# Redesigning a nanobody against a UBP-type domain

The target is a UBP-type domain-containing protein, or one domain of it: MPQTACTHTDQIETVEPSAKGCEECLKMGDTWIHLRLCRSCGHVGCCDSSKNKHASKHFGQTNHPIVQSFEPGEDWLWCYIDNTYVEA

The starting binder is a nanobody: QVQLVESGGGLVQPGGSLRLSCAASGFTLRRYLMTWVRQAPGKGPEWIAVIYGSRIYHRTDSTKGRFTISRDNAKNTLYLQMTSLKPEDTALYYCAKEEGDSYNLEYRGPGTQVTVSS

Folding the sequences together gives this model.
Amino acid sequence: MPQTACTHTDQIETVEPSAKGCEECLKMGDTWIHLRLCRSCGHVGCCDSSKNKHASKHFGQTNHPIVQSFEPGEDWLWCYIDNTYVEA
Amino acid sequence: QVQLVESGGGLVQPGGSLRLSCAASGFTLRRYLMTWVRQAPGKGPEWIAVIYGSRIYHRTDSTKGRFTISRDNAKNTLYLQMTSLKPEDTALYYCAKEEGDSYNLEYRGPGTQVTVSS
Repeated sequence: MPQTACTHTDQIETVEPSAKGCEECLKMGDTWIHLRLCRSCGHVGCCDSSKNKHASKHFGQTNHPIVQSFEPGEDWLWCYIDNTYVEA
Repeated sequence: QVQLVESGGGLVQPGGSLRLSCAASGFTLRRYLMTWVRQAPGKGPEWIAVIYGSRIYHRTDSTKGRFTISRDNAKNTLYLQMTSLKPEDTALYYCAKEEGDSYNLEYRGPGTQVTVSS
């Protein structure tokens, strides 16, 4: 694959996190490893190392392309469509 | 082919210093989250620090302030400067290229052993 920059940065919005943990895991009483924040709508879901993988499922359901790490002290962005880290 | 090769490990006394190197080929380091990870016998992997672009993320509190991650883009080489070493720092140290929204070790080197002992 050619090394191309992400073309979806225009879908990054100012968002409010939907929960202090993985939204779906909290409702079902399950756990996560690391949290991701959807930068289109504020959904907080669990990462792909987690049992339930709610962040990438949210991408599959909404086509919102970009997540940000929601771990303390981390702010990197990942684009699911372009499969690359994003420099905003 | 992505390749990562660590060097610089060895036996050192408590309080000592080491600089680890990770030579990368097959990709450009600055375009990815690059991390140093350590694994001691009987313990799971411990992510020490990550560098991406100009940003550094510290992931292990016990090494914060003692270990410094850095990168030389011209040499495509990642570094871990370790100071004030303790016996608890004894582990296999390896660098990894992270990809995706998870902490995974799909692309890592074979590691370099650091042993801190009197």

The target site combines aromatic residues (Trp76, Trp78, Tyr80, Tyr85), acidic ones (Asp48, Glu74, Asp75) and the basic Arg36. All three nanobody binding loops, CDR1 to CDR3, touch it. Numbering runs sequentially along each chain, with no antibody scheme.

Each design is built on, and compared with, the best so far, called the working design. Every structure and effect on binding comes from computation rather than experiment.

## 1. Asp101Glu + Tyr103Thr

This variant is predicted to bind far more tightly than the starting nanobody. In CDR3, the longer Glu101 keeps aspartate's contacts, adds packing against target Cys47, Val67 and Trp76, and forms a salt bridge with Arg36. Binder Thr103 trades tyrosine's hydrogen bond to target Glu74 for bonds to His34 and Ser49. Glutamate's reach plausibly helps, though neither change is isolated. Both enter the working design.

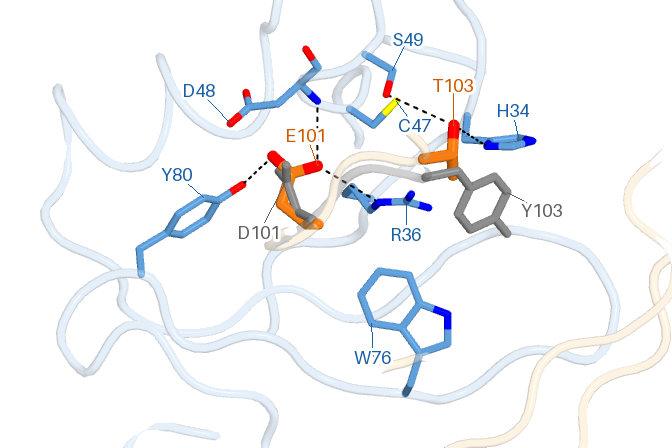
Asp101Glu + Tyr103Thr, with old side chains gray, new ones orange, and target residues including His34, Arg36 and Ser49 blue. These views use one predicted model apiece and draw its polar contacts as dashes; a bond that most other predictions lack is treated as absent in the text.

## 2. Glu101Asp + Ser102Asp

Under these changes, computed affinity drops sharply. Binder Asp101 holds the salt bridge to target Arg36 but no longer reaches Val67, Trp76 or Trp78. Binder Asp102, replacing a neutral serine, puts another negative charge against target Asp48. Lost packing and repulsion could both contribute.

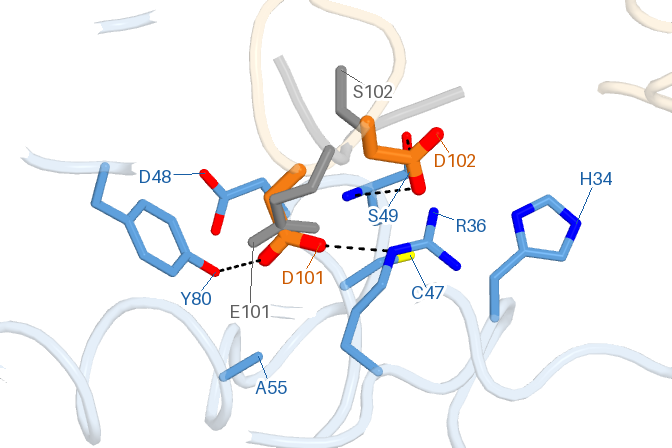
Glu101Asp + Ser102Asp beside target Arg36, Asp48 and Ser49.

## 3. Tyr52Phe + Arg59Leu + Thr103Tyr

Here's the takeaway for this trio: predicted binding improves greatly. In CDR2, Phe52 sheds a hydroxyl and adds target Val86 to its contacts with Tyr85 and Glu87. Binder Leu59 rests against target Glu74, replacing a salt bridge. The restored binder Tyr103 leaves target His34 and Ser49 to pack against and hydrogen-bond with Glu74 and Trp76.

Better packing may outweigh the lost charge pair. All three changes join Glu101 in the working design.

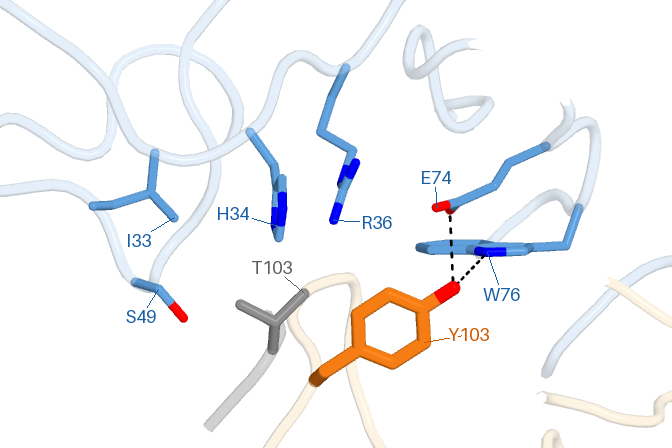
Thr103Tyr among target His34, Ser49, Glu74 and Trp76.

## 4. Arg31His + Leu33Val + Leu59Gln

Modelled binding is strongly impaired. In CDR1, His31 loses arginine's contact with target Gln3, while Val33 still meets target Trp76 and Tyr85, perhaps less snugly than the longer leucine. Binder Gln59 swaps packing against target Glu74 for a hydrogen bond, which apparently does not compensate.

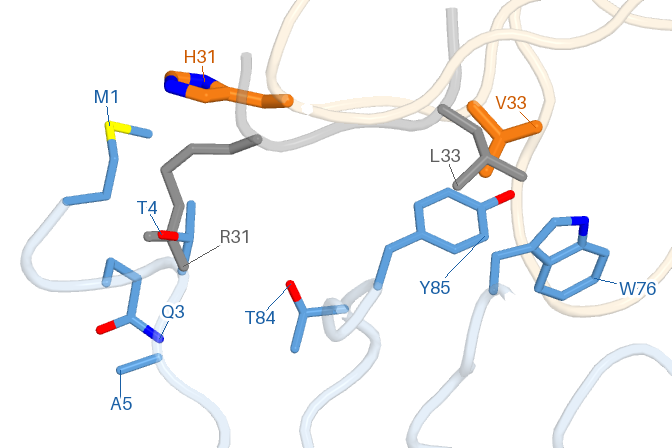
Arg31His + Leu33Val near target Gln3, Trp76 and Tyr85.

## 5. Arg55Phe + Gly100Ala

If the binder takes on this pair, its engagement is expected to suffer badly. The complex cannot be modelled reliably, so the new contacts are unknown. Phenylalanine cannot replace binder Arg55's salt bridge to target Asp75, and alanine may crowd the spot where binder Gly100's backbone bonds to target Tyr85.

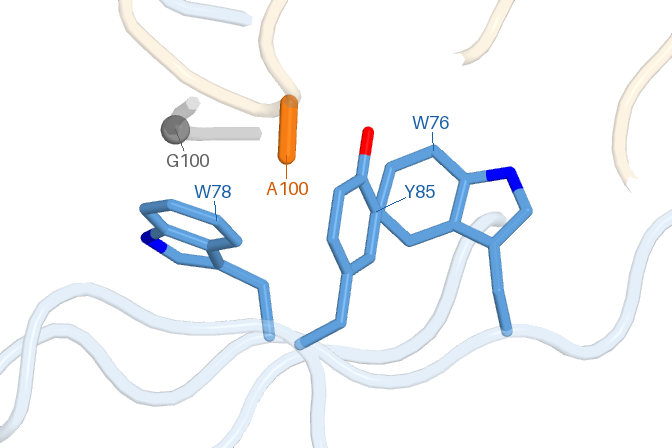
Gly100Ala with target Trp76, Trp78 and Tyr85.

## 6. Gly26Lys + Glu98Ser + Tyr103Phe

This variant is predicted to bind far less tightly than the working design. Without its hydroxyl, binder Phe103 still touches target Trp76 but loses the hydrogen bonds to it and Glu74, a plausible cost. Binder Glu101 also loses some packing. Binder Ser98 keeps that position in touch with target Tyr85, and position 26 has no stable contact before or after.

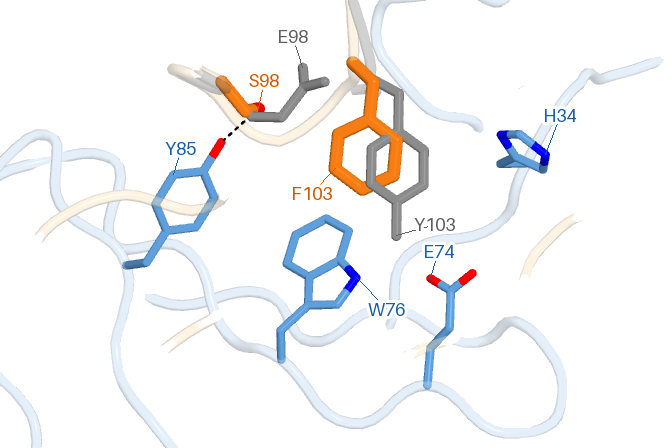
Glu98Ser + Tyr103Phe near target Glu74, Trp76 and Tyr85.

## 7. Tyr32Asn + Phe52Met + Tyr57Lys

With these changes, computed affinity falls steeply. Binder Lys57 gains a salt bridge to target Glu74 but gives up tyrosine's packing on Trp76 and hydrogen bond to Asp75. Binder Met52 retains only target Tyr85, while binder position 32 stays peripheral. Flexible chains seem to be poor substitutes for the CDR2 rings.

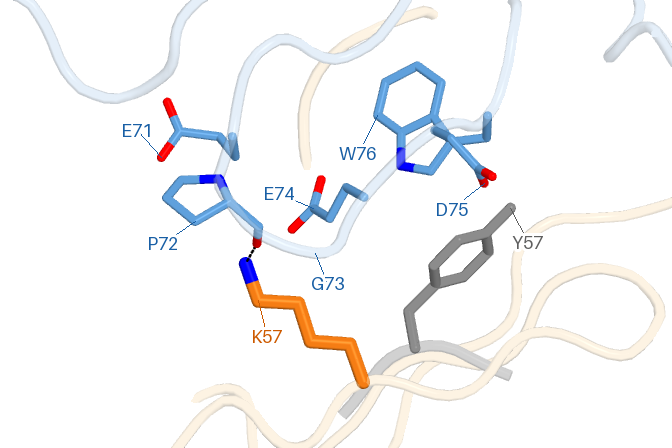
Tyr57Lys beside the target stretch from Glu71 to Trp76.

## 8. Leu33Met + Phe52Arg + Ser102Tyr

The takeaway here is that predicted binding deteriorates greatly. Binder Arg52 pairs with target Glu87 but loses Val86. Binder Tyr102 lies against target Ser49 without serine's hydrogen bonds, and binder Met33 keeps leucine's partners. Again, a new salt bridge apparently cannot cover the losses.

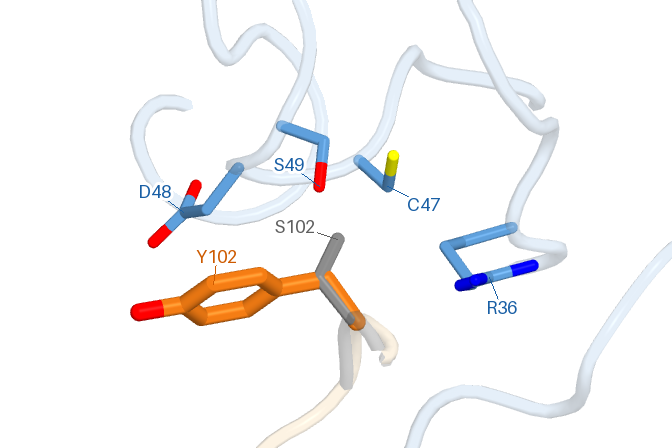
Ser102Tyr with target Arg36, Cys47, Asp48 and Ser49.

## 9. Arg31Asn + Glu101Gly + Ser102Gly

Binding is predicted to be severely impaired, and no dependable arrangement of the complex emerges. The glycines remove binder side chains that engaged target Arg36, Ser49 and the nearby aromatics, and may also loosen CDR3. Whether binder Asn31 still reaches target Gln3 is unknown.

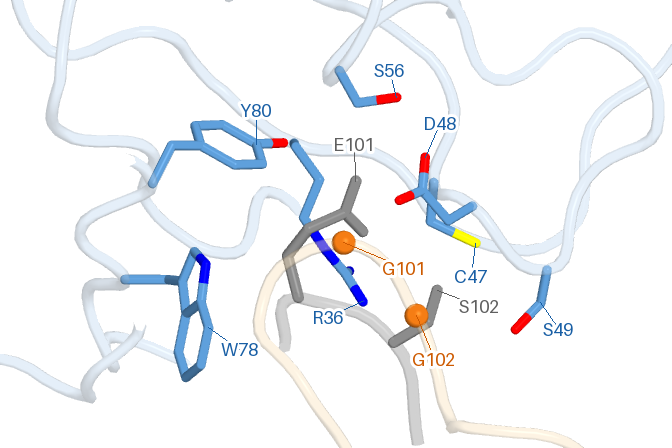
Glu101Gly + Ser102Gly near target Arg36, Ser49, Trp78 and Tyr80.

## 10. Tyr57Pro + Glu99Phe

If the binder adopts these changes, its grip is expected to weaken. Binder Phe99 keeps a backbone bond to target Tyr85 and adds packing on Trp78. Binder Pro57, however, loses tyrosine's hold on target Glu74, Asp75 and Trp76. That loss may outweigh the gains, which include a salt bridge between binder Arg30 and target Glu87.

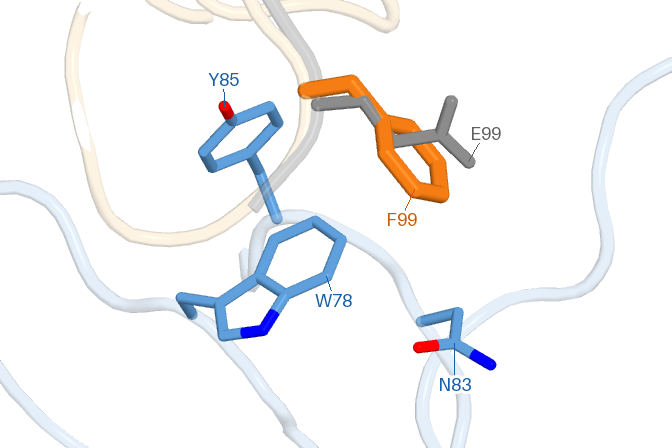
Glu99Phe beside target Trp78, Asn83 and Tyr85.

## 11. Arg31Tyr + Leu33Ala

This variant is computed to bind much more weakly than the working design, and its placement on the target is uncertain. Alanine is probably too short to cover target Trp76 and Tyr85 as binder Leu33 does, though replacing binder Arg31, which touches target Gln3, could also matter.

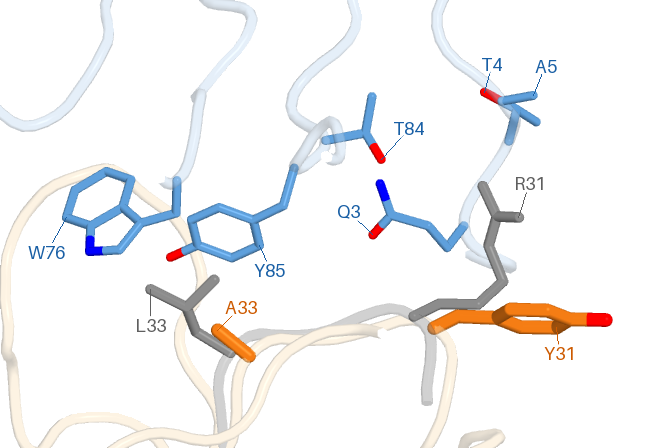
Arg31Tyr + Leu33Ala laid onto the working design's pose, near target Gln3, Trp76 and Tyr85.

## 12. Tyr32Gly + Tyr57Ser

Under this pair, modelled affinity moves far downward. Binder Ser57 offers a hydrogen bond to the backbone of target Gly73 in place of tyrosine's broad contact with Glu74 through Trp76. Binder Tyr32 only grazed the target, but it may support CDR1, since neighboring Arg31 now loses target Gln3.

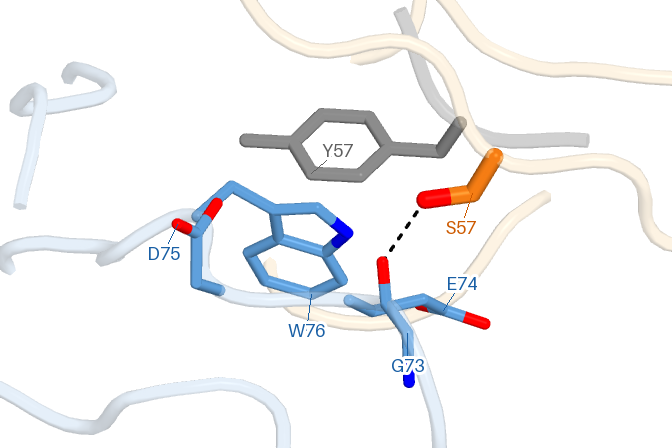
Tyr57Ser with target Gly73, Glu74, Asp75 and Trp76.

## 13. Gly100Glu + Tyr103Trp

The upshot is a large predicted loss of binding, with no trustworthy structure to explain it. Binder Glu100 may force bulk and charge against the target's aromatics, and binder Trp103 lacks tyrosine's hydroxyl for bonding to target Glu74 and Trp76.

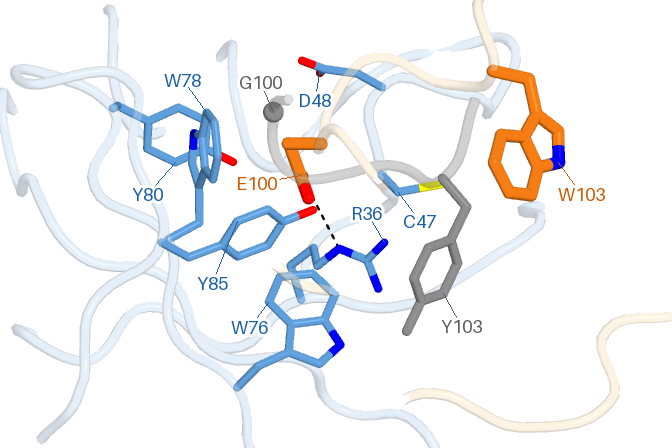
Gly100Glu + Tyr103Trp with target Arg36, Trp76, Trp78 and Tyr85.

## 14. Phe52Trp + Glu98Leu + Glu101Pro

Computed binding is heavily impaired. Binder Pro101 still touches target Trp78 and Tyr80 but forfeits the Arg36 salt bridge and glutamate's side-chain hydrogen bonds, probably a major cost. Binder Trp52 loses target Val86, while binder Leu98 preserves the backbone bond to target Tyr85.

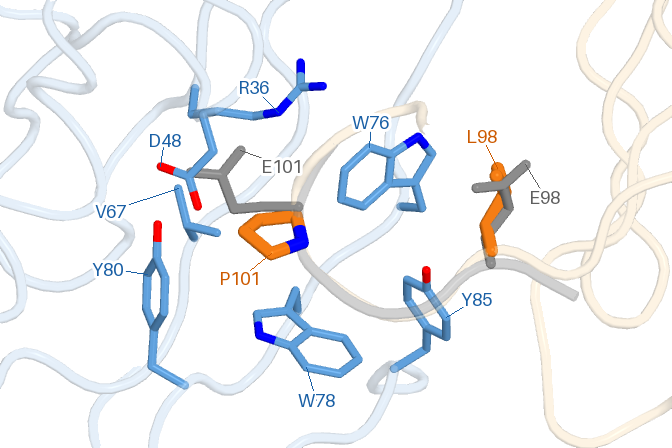
Glu98Leu + Glu101Pro among target Arg36, Trp78, Tyr80 and Tyr85.

## 15. Arg31His + Phe52Trp + Leu59Arg

With this trio, the binder is expected to engage far more weakly. Binder Arg59 regains its salt bridge to target Glu74 and bonds to His34, and binder His31 keeps target Gln3. Binder Trp52 loses target Val86, and binder Glu101 loses a hydrogen bond to target Ser56. These modest shifts do not readily explain so large a drop.

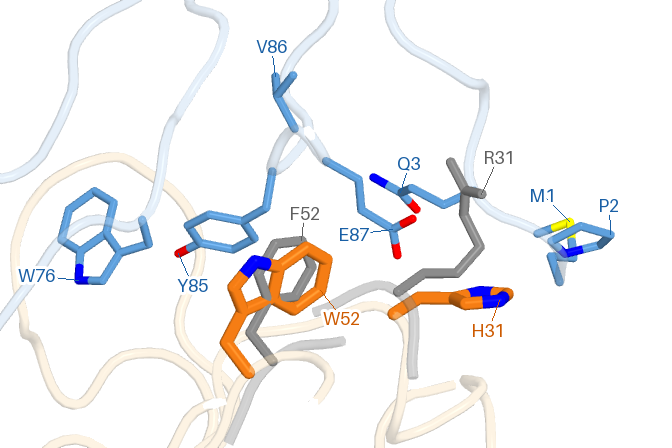
Arg31His + Phe52Trp near target Gln3, Tyr85, Val86 and Glu87.

## 16. Arg31His + Phe52Tyr

This variant is predicted to bind less tightly than the working design. Binder His31 leaves target Gln3 and only brushes Met1, Pro2 and Tyr85. Binder Tyr52 loses target Val86, as every replacement for Phe52 does, hinting that a plain phenyl ring fits best.

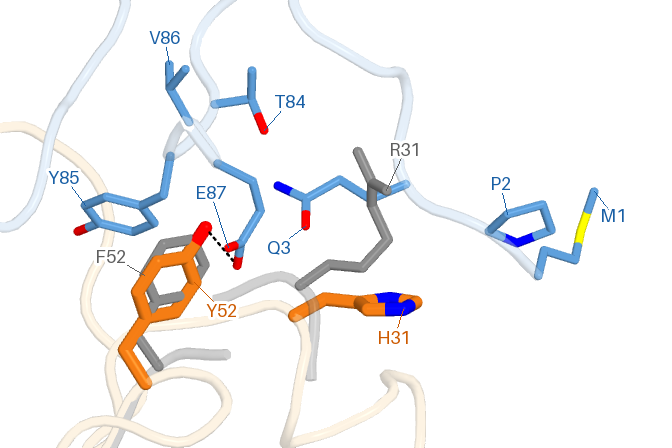
Arg31His + Phe52Tyr with target Met1, Gln3, Tyr85 and Val86.

## What this target wants

The best overall is design 3, predicted to bind far better than the start. It carries Tyr52Phe + Arg59Leu + Asp101Glu: QVQLVESGGGLVQPGGSLRLSCAASGFTLRRYLMTWVRQAPGKGPEWIAVIFGSRIYHLTDSTKGRFTISRDNAKNTLYLQMTSLKPEDTALYYCAKEEGESYNLEYRGPGTQVTVSS

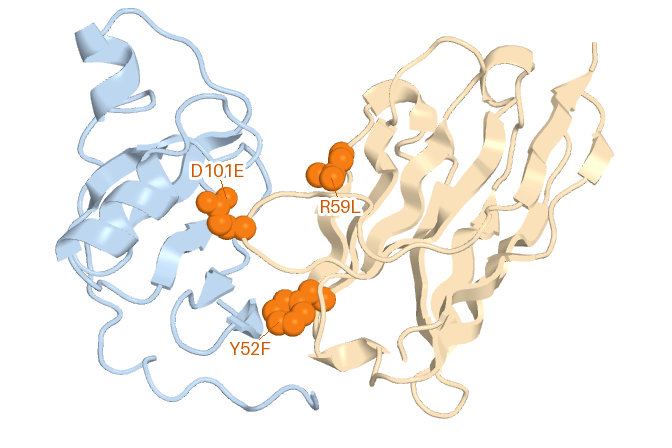
The final complex, with the target pale blue, the binder pale orange and side chains that differ from the start as orange spheres.

Because changes always come in groups, preferences at single positions are inferences. In CDR3, the predictions favor glutamate at 101, long enough to pair with target Arg36 while packing among Val67, Trp76, Trp78 and Tyr80. Around it, they favor glycine at 100, where the binder backbone bonds to target Tyr85, a small serine at 102 for target Ser49, and tyrosine at 103 to bond with target Glu74 and Trp76.

In CDR2, they favor phenylalanine at 52 against target Tyr85 through Glu87, with arginine at 55, tyrosine at 57 and leucine at 59 along target Glu74 through Trp76. In CDR1, they favor arginine at 31 by target Gln3 and leucine at 33 against target Trp76 and Tyr85.

The predictions argue against shortening binder Glu101, enlarging its small neighbors, removing the CDR2 rings, or giving up close packing to gain a salt bridge.